A phenylalanine closes the target chain, placing an aromatic ring and the end of the backbone together at the binding site. The target is a TF-B3 domain-containing protein from Erythranthe guttata, possibly just one domain of it, and the binder is a nanobody.

Target sequence: MQRAAELLARLEQEYNLPSFVKCMLPSNVSQGFWLHLPKKFCTVNLPNEDTPVVLVDELGREHTTSYLLGRNGLSAGWRAFSMKHKLLKGDLLIFLLTEPCKFKVIHFF

Starting nanobody: QVQLVESGGGLVQPGGSLRLSCVDSRSIVSRSQSNWYRQAPGKERELVAALGPKGGTRYADSVKGRFTISRDNAKNTVYLQMRDLKPEDTAVYYCNLPSPPLIRNIPWGQGTQVTVSS

This is the structural model for those sequences.
Amino acid sequence: MQRAAELLARLEQEYNLPSFVKCMLPSNVSQGFWLHLPKKFCTVNLPNEDTPVVLVDELGREHTTSYLLGRNGLSAGWRAFSMKHKLLKGDLLIFLLTEPCKFKVIHFF
Amino acid sequence: QVQLVESGGGLVQPGGSLRLSCVDSRSIVSRSQSNWYRQAPGKERELVAALGPKGGTRYADSVKGRFTISRDNAKNTVYLQMRDLKPEDTAVYYCNLPSPPLIRNIPWGQGTQVTVSS
């Protein structure tokens, strides 16, 4: 978590984009494949409805996921993203909102 | 702006070895995660090896035990040591850093060609 806070602070100072960091939990990458997003972030930055959200990886590939408003999280498509990138618990992901409903995702481990 | 230059590729027989180099012109490689990718003809670019800022490593299953990623901070260089090379390792190899948002426009370098054939 200290690495996540340091990375987030640096990103906010350098780029001034809406962003957050997630540390991968077993529920994100091996059991259930569900990704909760910070509620305050979602309220400010995402539509107030279920909507597609695109994740763009470091190779420029686009991955469509389903944002579910009622659960503040990514559901459909998240499993495929997690498996494609072979995410493990403890990995850090930085989500940068570069366009409406589109995140650049940066993977650290 | 960050510029990474790959070198060290070549033609090698199966079972051979090569060491690829990735030089950081702006001297930031020592503080970042460093990634090696490869792209074979007709295939999408894939992550081959990664070296975290604290020295942790991760490898694609197809190269585990044969490839080793390392860093020499004095030379601002990241290496990919490849051993026991196989024809399926034939590809153009690229290095890159996980980037802040502004670097999303950094073009890939030209890469370095590795060809494994008898």

Numbering runs sequentially along each chain, with no antibody scheme. All structures and binding effects here come from calculation, not experiment.

At the start, the nanobody's Gln33 lies against the target's Phe108 and terminal Phe109. Its framework residues Tyr37, Arg45 and Trp108 gather at target Leu59, while Glu44 forms salt bridges with target Arg61 and Lys84. This design is the first lead.

## Design 1: L51E

Leu51, in the binder's CDR2, has no lasting contact with the target. What does L51E do?

Result: Predicted affinity is essentially unchanged, and the lead stays. Glu51 also makes no steady contact, which probably explains why the charge is tolerated. Elsewhere, binder Pro100 settles against target Leu7.

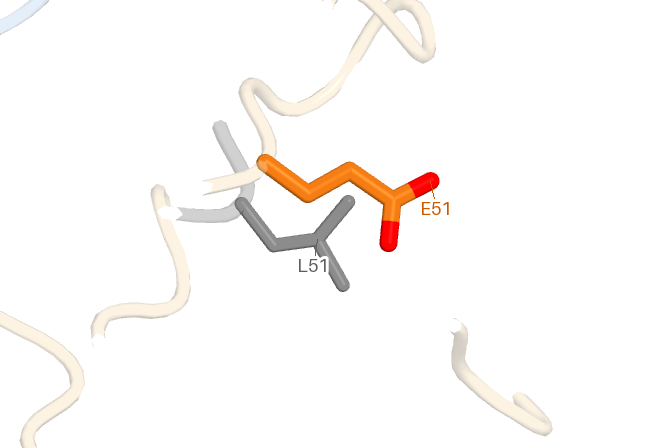
L51E has no target residue close enough to draw; close-ups show old side chains in gray, new ones in orange and target residues in blue. The close-ups each come from a single predicted structure, whose polar contacts are dashed; the text goes by what most predictions agree on, which may be fewer bonds.

## Design 2: G52D

Binder Gly52, also in CDR2, makes no steady contact. How does G52D fare?

Result: It underperforms in silico and is dropped. No reliable pose emerges, so any explanation is tentative, but a carboxylate may be unwelcome near the target's C-terminus.

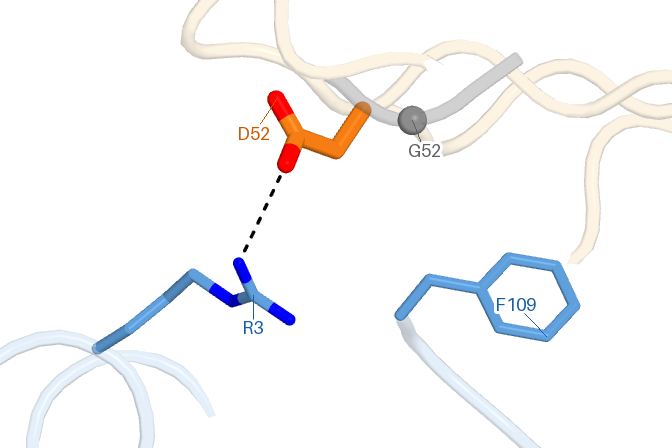
G52D is shown with target Arg3 and Phe109.

## Design 3: P100A

Pro100, in the binder's CDR3, grazes target Leu11, Glu14, Tyr15 and Ile106. What follows from P100A?

Result: The change is computed to be neutral and is not kept. Ala100 has no steady contact, and binder Arg31 no longer sits near the like-charged target Arg10. The proline's light contacts seem to contribute little here.

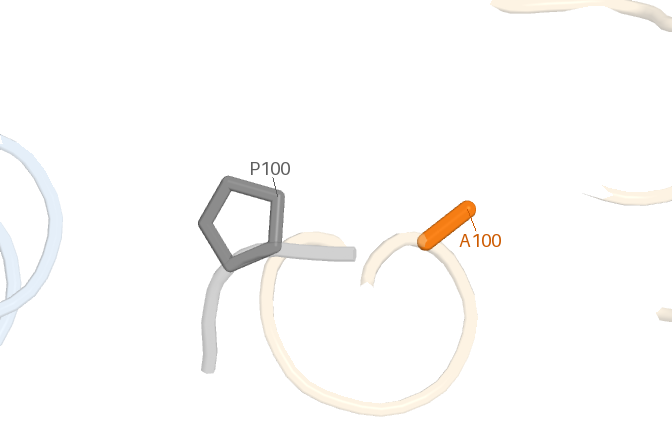
P100A is shown with the old binder laid onto the new pose and no target residue in range.

## Design 4: L102I

Binder Leu102 rests on target Tyr15. Does L102I make a difference?

Result: Predicted affinity holds level, leaving the lead in place. Ile102 loses the Tyr15 contact, and binder Arg31 again leaves target Arg10. Either the packing is worth little or reduced repulsion offsets its loss.

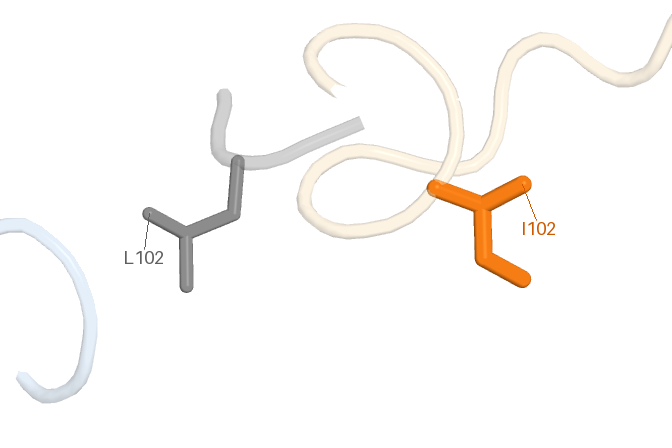
L102I is overlaid on the old binder, with no target residue nearby.

## Design 5: G52N

What happens when G52N places an amide at binder Gly52, which has no steady contact?

Result: Predicted affinity rises sharply, and this becomes the current lead. Asn52 lies against target Phe109 and hydrogen-bonds to its backbone, while binder Gln33 gives up its bond to the target's His107 backbone. Asparagine resembles aspartate in size but is neutral and can donate a hydrogen bond, which plausibly suits the chain end.

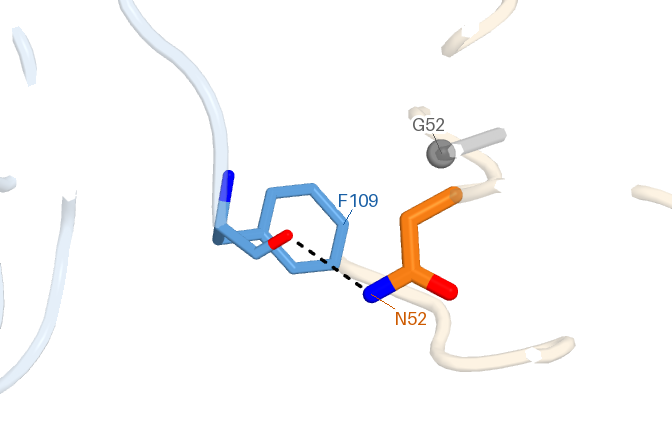
G52N is shown beside target Phe109.

## Design 6: N52V

Binder Asn52 both packs against and hydrogen-bonds to target Phe109. What is the effect of N52V?

Result: It is computed to be strongly unfavorable, so Asn52 stays. The pose is too uncertain to interpret. Valine cannot hydrogen-bond through its side chain, and its branching may also fit poorly.

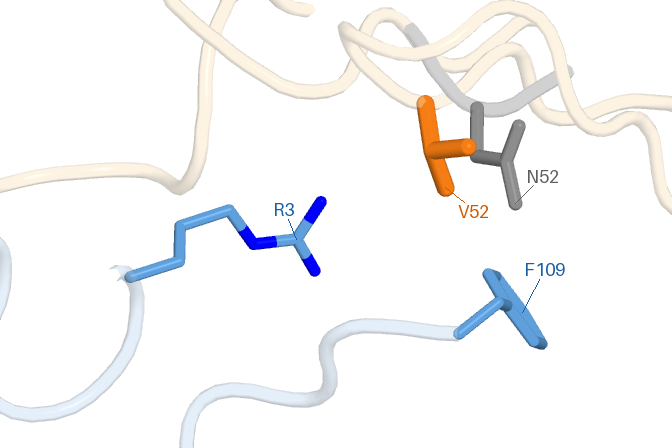
N52V is shown with target Arg3 and Phe109.

## Design 7: R31K/N52K/S99R

Binder Arg31 has a backbone hydrogen bond with target Arg3, Asn52 holds target Phe109, and Ser99 has no regular partner. How does R31K/N52K/S99R compare?

Result: Predicted affinity falls steeply, no dependable pose is found, and the design is discarded. Losing Asn52 is a likely cause, though the substitutions cannot be separated.

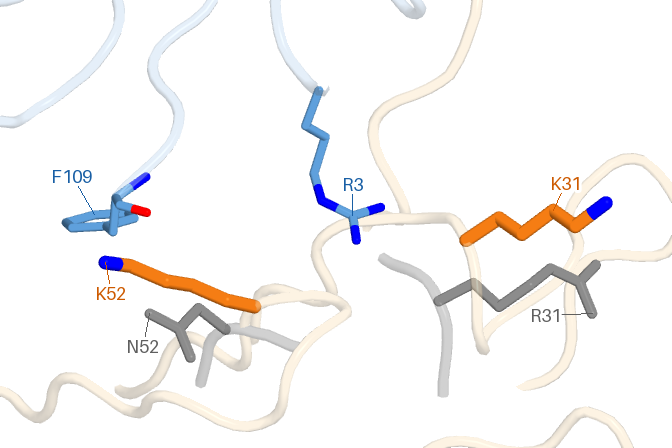
N52K and R31K are shown with target Arg3 and Phe109.

## Design 8: N52Q/P101T/L102Q

In the current lead, Asn52 bonds to target Phe109, Pro101 has no steady contact, and Leu102 has a backbone hydrogen bond with target Tyr15. What does N52Q/P101T/L102Q bring?

Result: It underperforms badly in silico and is set aside. Gln52 keeps both the bond and the packing at Phe109, Thr101 meets target Arg10, and Gln102 only brushes Tyr15. These contacts do not explain so large a drop; the longer amide may be strained, or the CDR3 changes may be responsible.

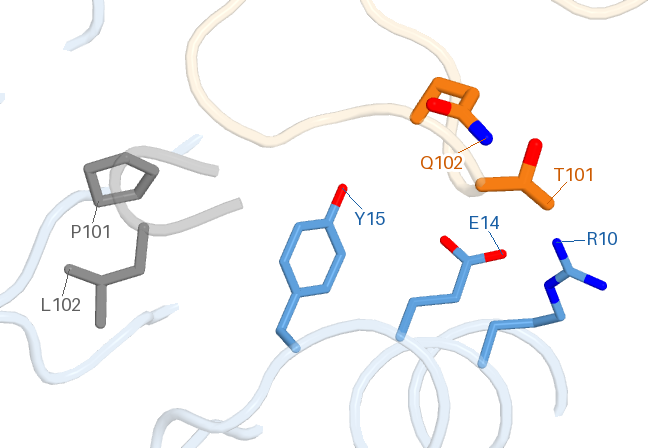
P101T and L102Q are overlaid on the old binder near target Arg10, Glu14 and Tyr15.

## Design 9: G56E

Gly56, in the binder's CDR2, just reaches target Phe109. Does G56E matter?

Result: Predicted affinity hardly moves, and Gly56 is retained. Glu56 touches Phe109 just as lightly, suggesting that its charge can remain in solvent.

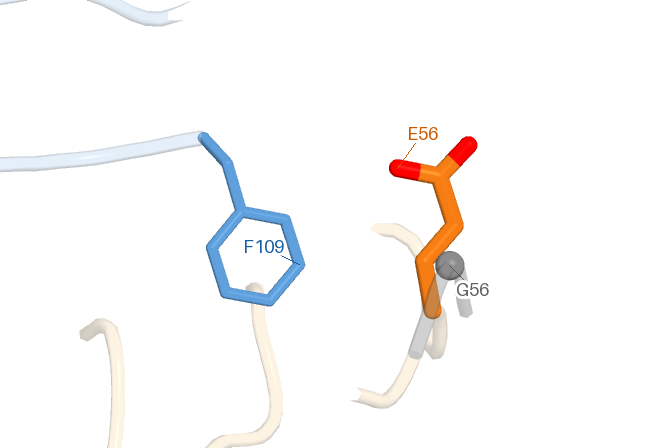
G56E is shown near target Phe109.

## Design 10: T57N

Binder Thr57 likewise skims target Phe109. What about T57N?

Result: The design performs on a par with the current lead in silico and does not replace it. Asn57 keeps the same faint contact, so this position appears peripheral.

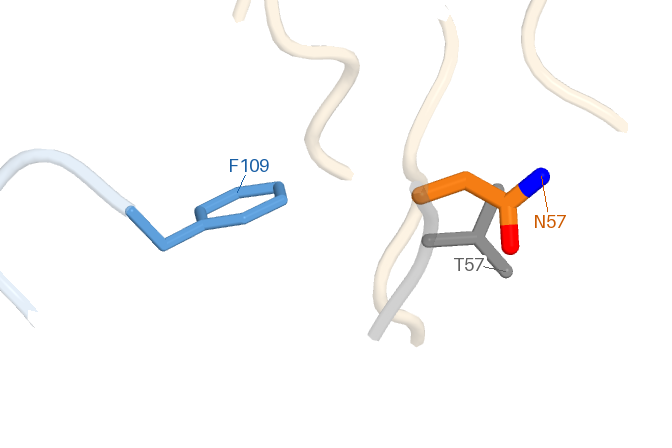
T57N is shown near target Phe109.

## Design 11: P98A/P101A/L102F

Binder Pro98 leans on target Phe108, Pro101 lacks a steady partner, and Leu102 has its backbone bond with target Tyr15. How does P98A/P101A/L102F perform?

Result: The set is computed to be neutral and is not adopted. Ala98 still meets Phe108, Ala101 grazes target Arg10, Glu14 and Tyr15, and Phe102 finds no lasting contact. This stretch seems tolerant, although opposing effects could cancel.

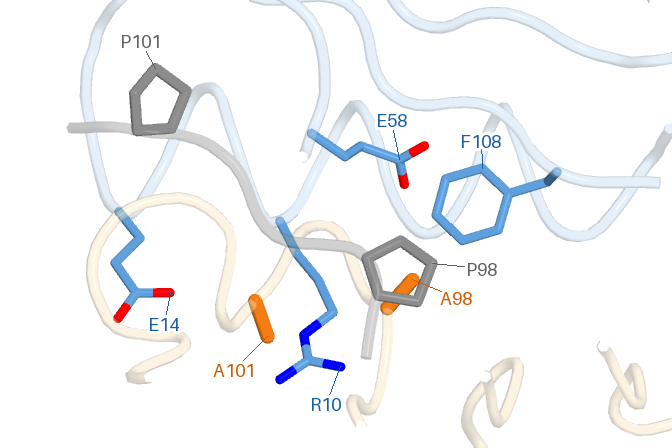
P101A and P98A are overlaid on the old binder near target Arg10, Glu14, Glu58 and Phe108.

## Design 12: G56N/P101S/R104P

Binder Gly56 brushes target Phe109, Pro101 has no steady contact, and Arg104 lightly touches target Tyr15. What comes of G56N/P101S/R104P?

Result: It outperforms the current lead in silico, and all three substitutions carry forward. Pro104 packs against target Leu11, Tyr15 and Leu17, whereas Asn56 and Ser101 only graze Phe109 and Arg10, respectively. Binder Ile103 gains packing with target Leu7 and a backbone bond with Arg10, while Leu102 and Ile103 lose their backbone bonds with Tyr15. Proline may reshape the loop to suit this nonpolar patch, but no design isolates it.

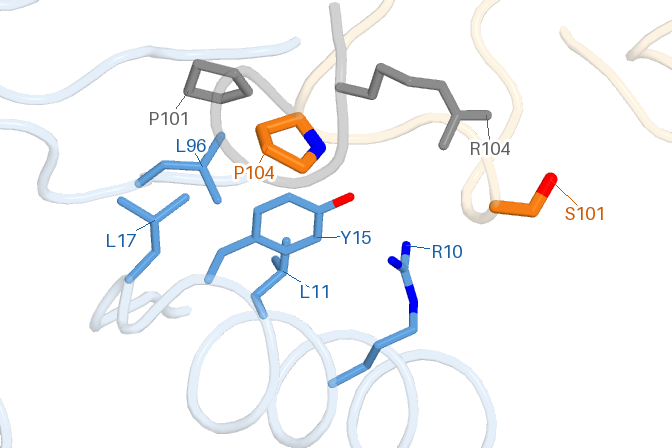
R104P and P101S are overlaid on the old binder near target Arg10, Leu11, Tyr15, Leu17 and Leu96.

## Design 13: L102N

Binder Leu102 now has no steady target contact. What does L102N do?

Result: The substitution is computed to be favorable and joins the current lead. Asn102 makes no steady contact either, but binder Ile106 now meets target Ile106, and binder Ile103 leaves target Leu7. The benefit seems indirect, perhaps through loop shape.

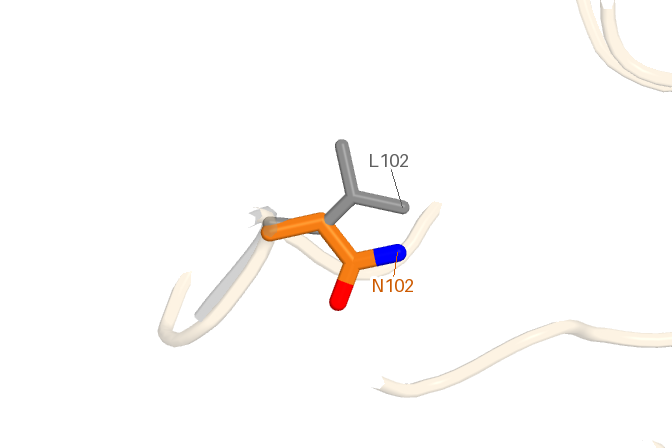
L102N is shown with no target residue close enough to draw.

## Design 14: A50V/N52M/P104F

Binder Ala50 and Asn52 sit against target Phe109, with Asn52 also bonding to it, and Pro104 covers target Tyr15 and Leu17. How does the bulkier A50V/N52M/P104F fare?

Result: Predicted affinity falls a long way, and the lead stands. Val50 and Met52 still pack against Phe109, and Phe104 extends to target Leu96, Thr98 and Lys104. However, the hydrogen bond from position 52 disappears, as do those from binder Pro100 and Ile103 to target Arg10 and from binder Asn105 to Tyr15. Extra packing apparently cannot replace them, though no single substitution can be blamed.

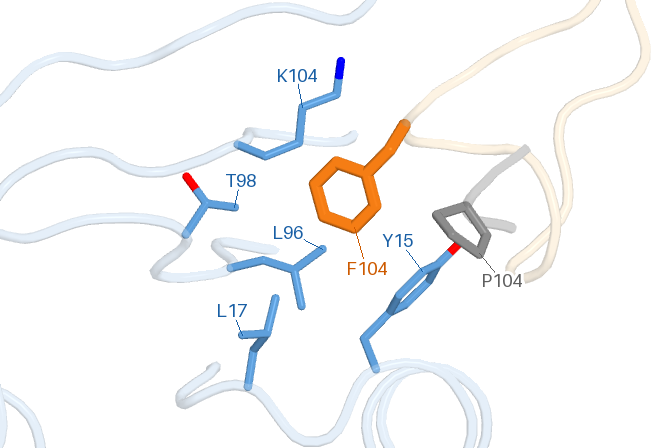
P104F is overlaid on the old binder near target Tyr15, Leu17, Leu96, Thr98 and Lys104.

## Design 15: I103K

Binder Ile103 nestles among target Leu11, Leu96, Ile106 and Phe108 and has a backbone bond with Arg10. What is the effect of I103K?

Result: It underperforms in silico and is not kept. The pose shifts, and Lys103 trades those contacts for a backbone bond with target Lys104. Binder Pro100, Pro104 and Asn105 lose contacts too, and binder Arg31 approaches target Arg10. The hydrophobic pocket probably disfavors a charge.

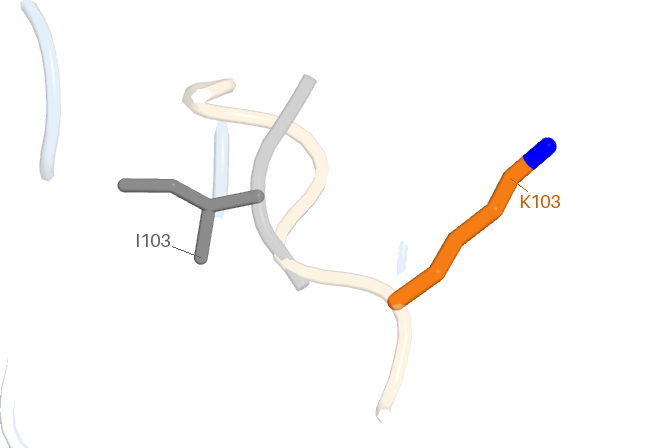
I103K is overlaid on the old binder, with no target residue in range.

## Design 16: R58V

Binder Arg58 lies along target Leu88 and Phe109 and forms a salt bridge with Asp91. What does R58V change?

Result: Predicted affinity falls, so Arg58 remains. Val58 keeps only the Phe109 contact, and binder Asn105 loses its bond to target Tyr15. Valine presumably lacks both the reach for Leu88 and the charge for Asp91.

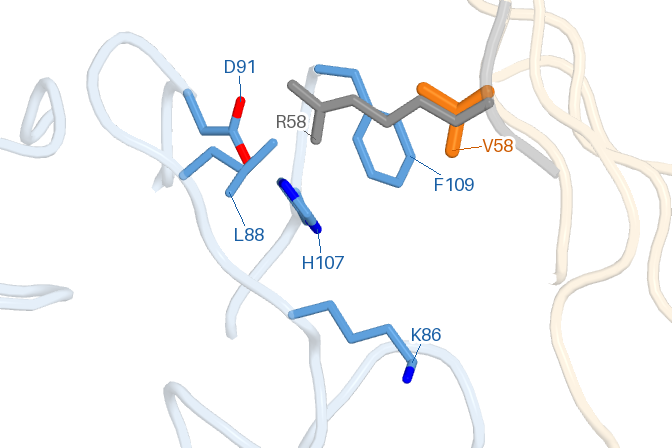
R58V is shown with target Lys86, Leu88, Asp91, His107 and Phe109.

## Design 17: N52V/N56L/P100D

Binder Asn52 bonds to target Phe109, Asn56 skims it, and Pro100 touches target Leu7 and has a backbone bond with Arg10. How does N52V/N56L/P100D compare?

Result: The combination is computed to be highly unfavorable and is dropped, with no trustworthy pose. N52V alone caused a large predicted loss earlier and could account for this one.

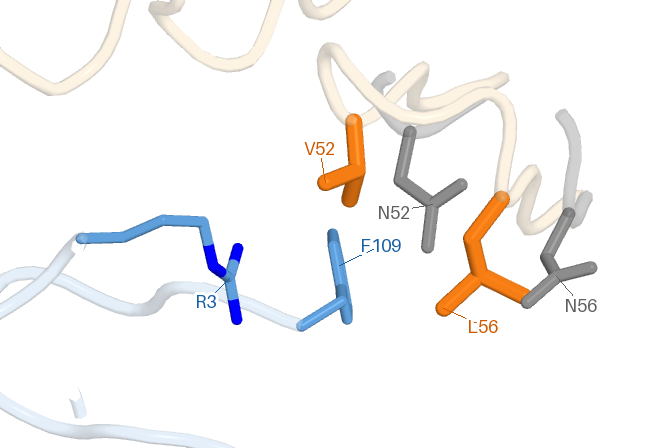
N52V and N56L are shown with target Arg3 and Phe109.

## What the target wants

Design 13, carrying G52N/G56N/P101S/L102N/R104P, is the best overall. It far outperforms the start in silico, with a confidently predicted interface.

Final nanobody: QVQLVESGGGLVQPGGSLRLSCVDSRSIVSRSQSNWYRQAPGKERELVAALNPKGNTRYADSVKGRFTISRDNAKNTVYLQMRDLKPEDTAVYYCNLPSPSNIPNIPWGQGTQVTVSS

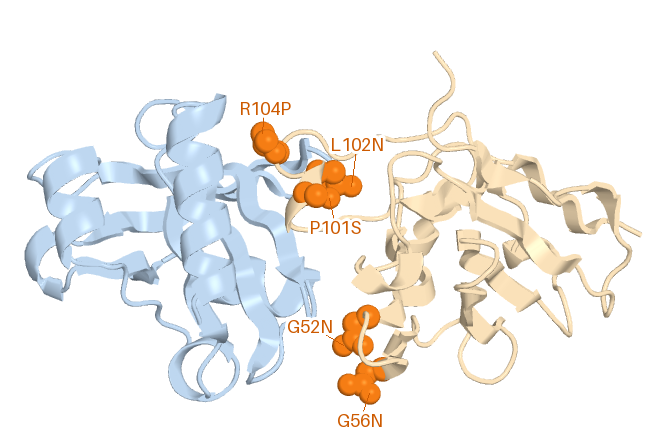
The final complex shows the target in pale blue, the binder in pale orange and the substituted side chains as orange spheres.

The predictions favor a short, neutral amide at binder position 52 to bond with the backbone of target Phe109, and a long, positive side chain at 58 to span Leu88 and Asp91. In CDR3 they favor hydrophobic Ile103 in the pocket beside target Phe108, polar Asn102 and, less certainly, compact Pro104 against target Tyr15 and Leu17. Binder Gln33 and the framework contacts with target Leu59, Arg61 and Lys84 persist, but were never varied.

Binder positions 51, 56 and 57 appear to have more freedom. The predictions argue against replacing Asn52, putting lysine at 103, shortening Arg58, or adding bulk at the cost of hydrogen bonds.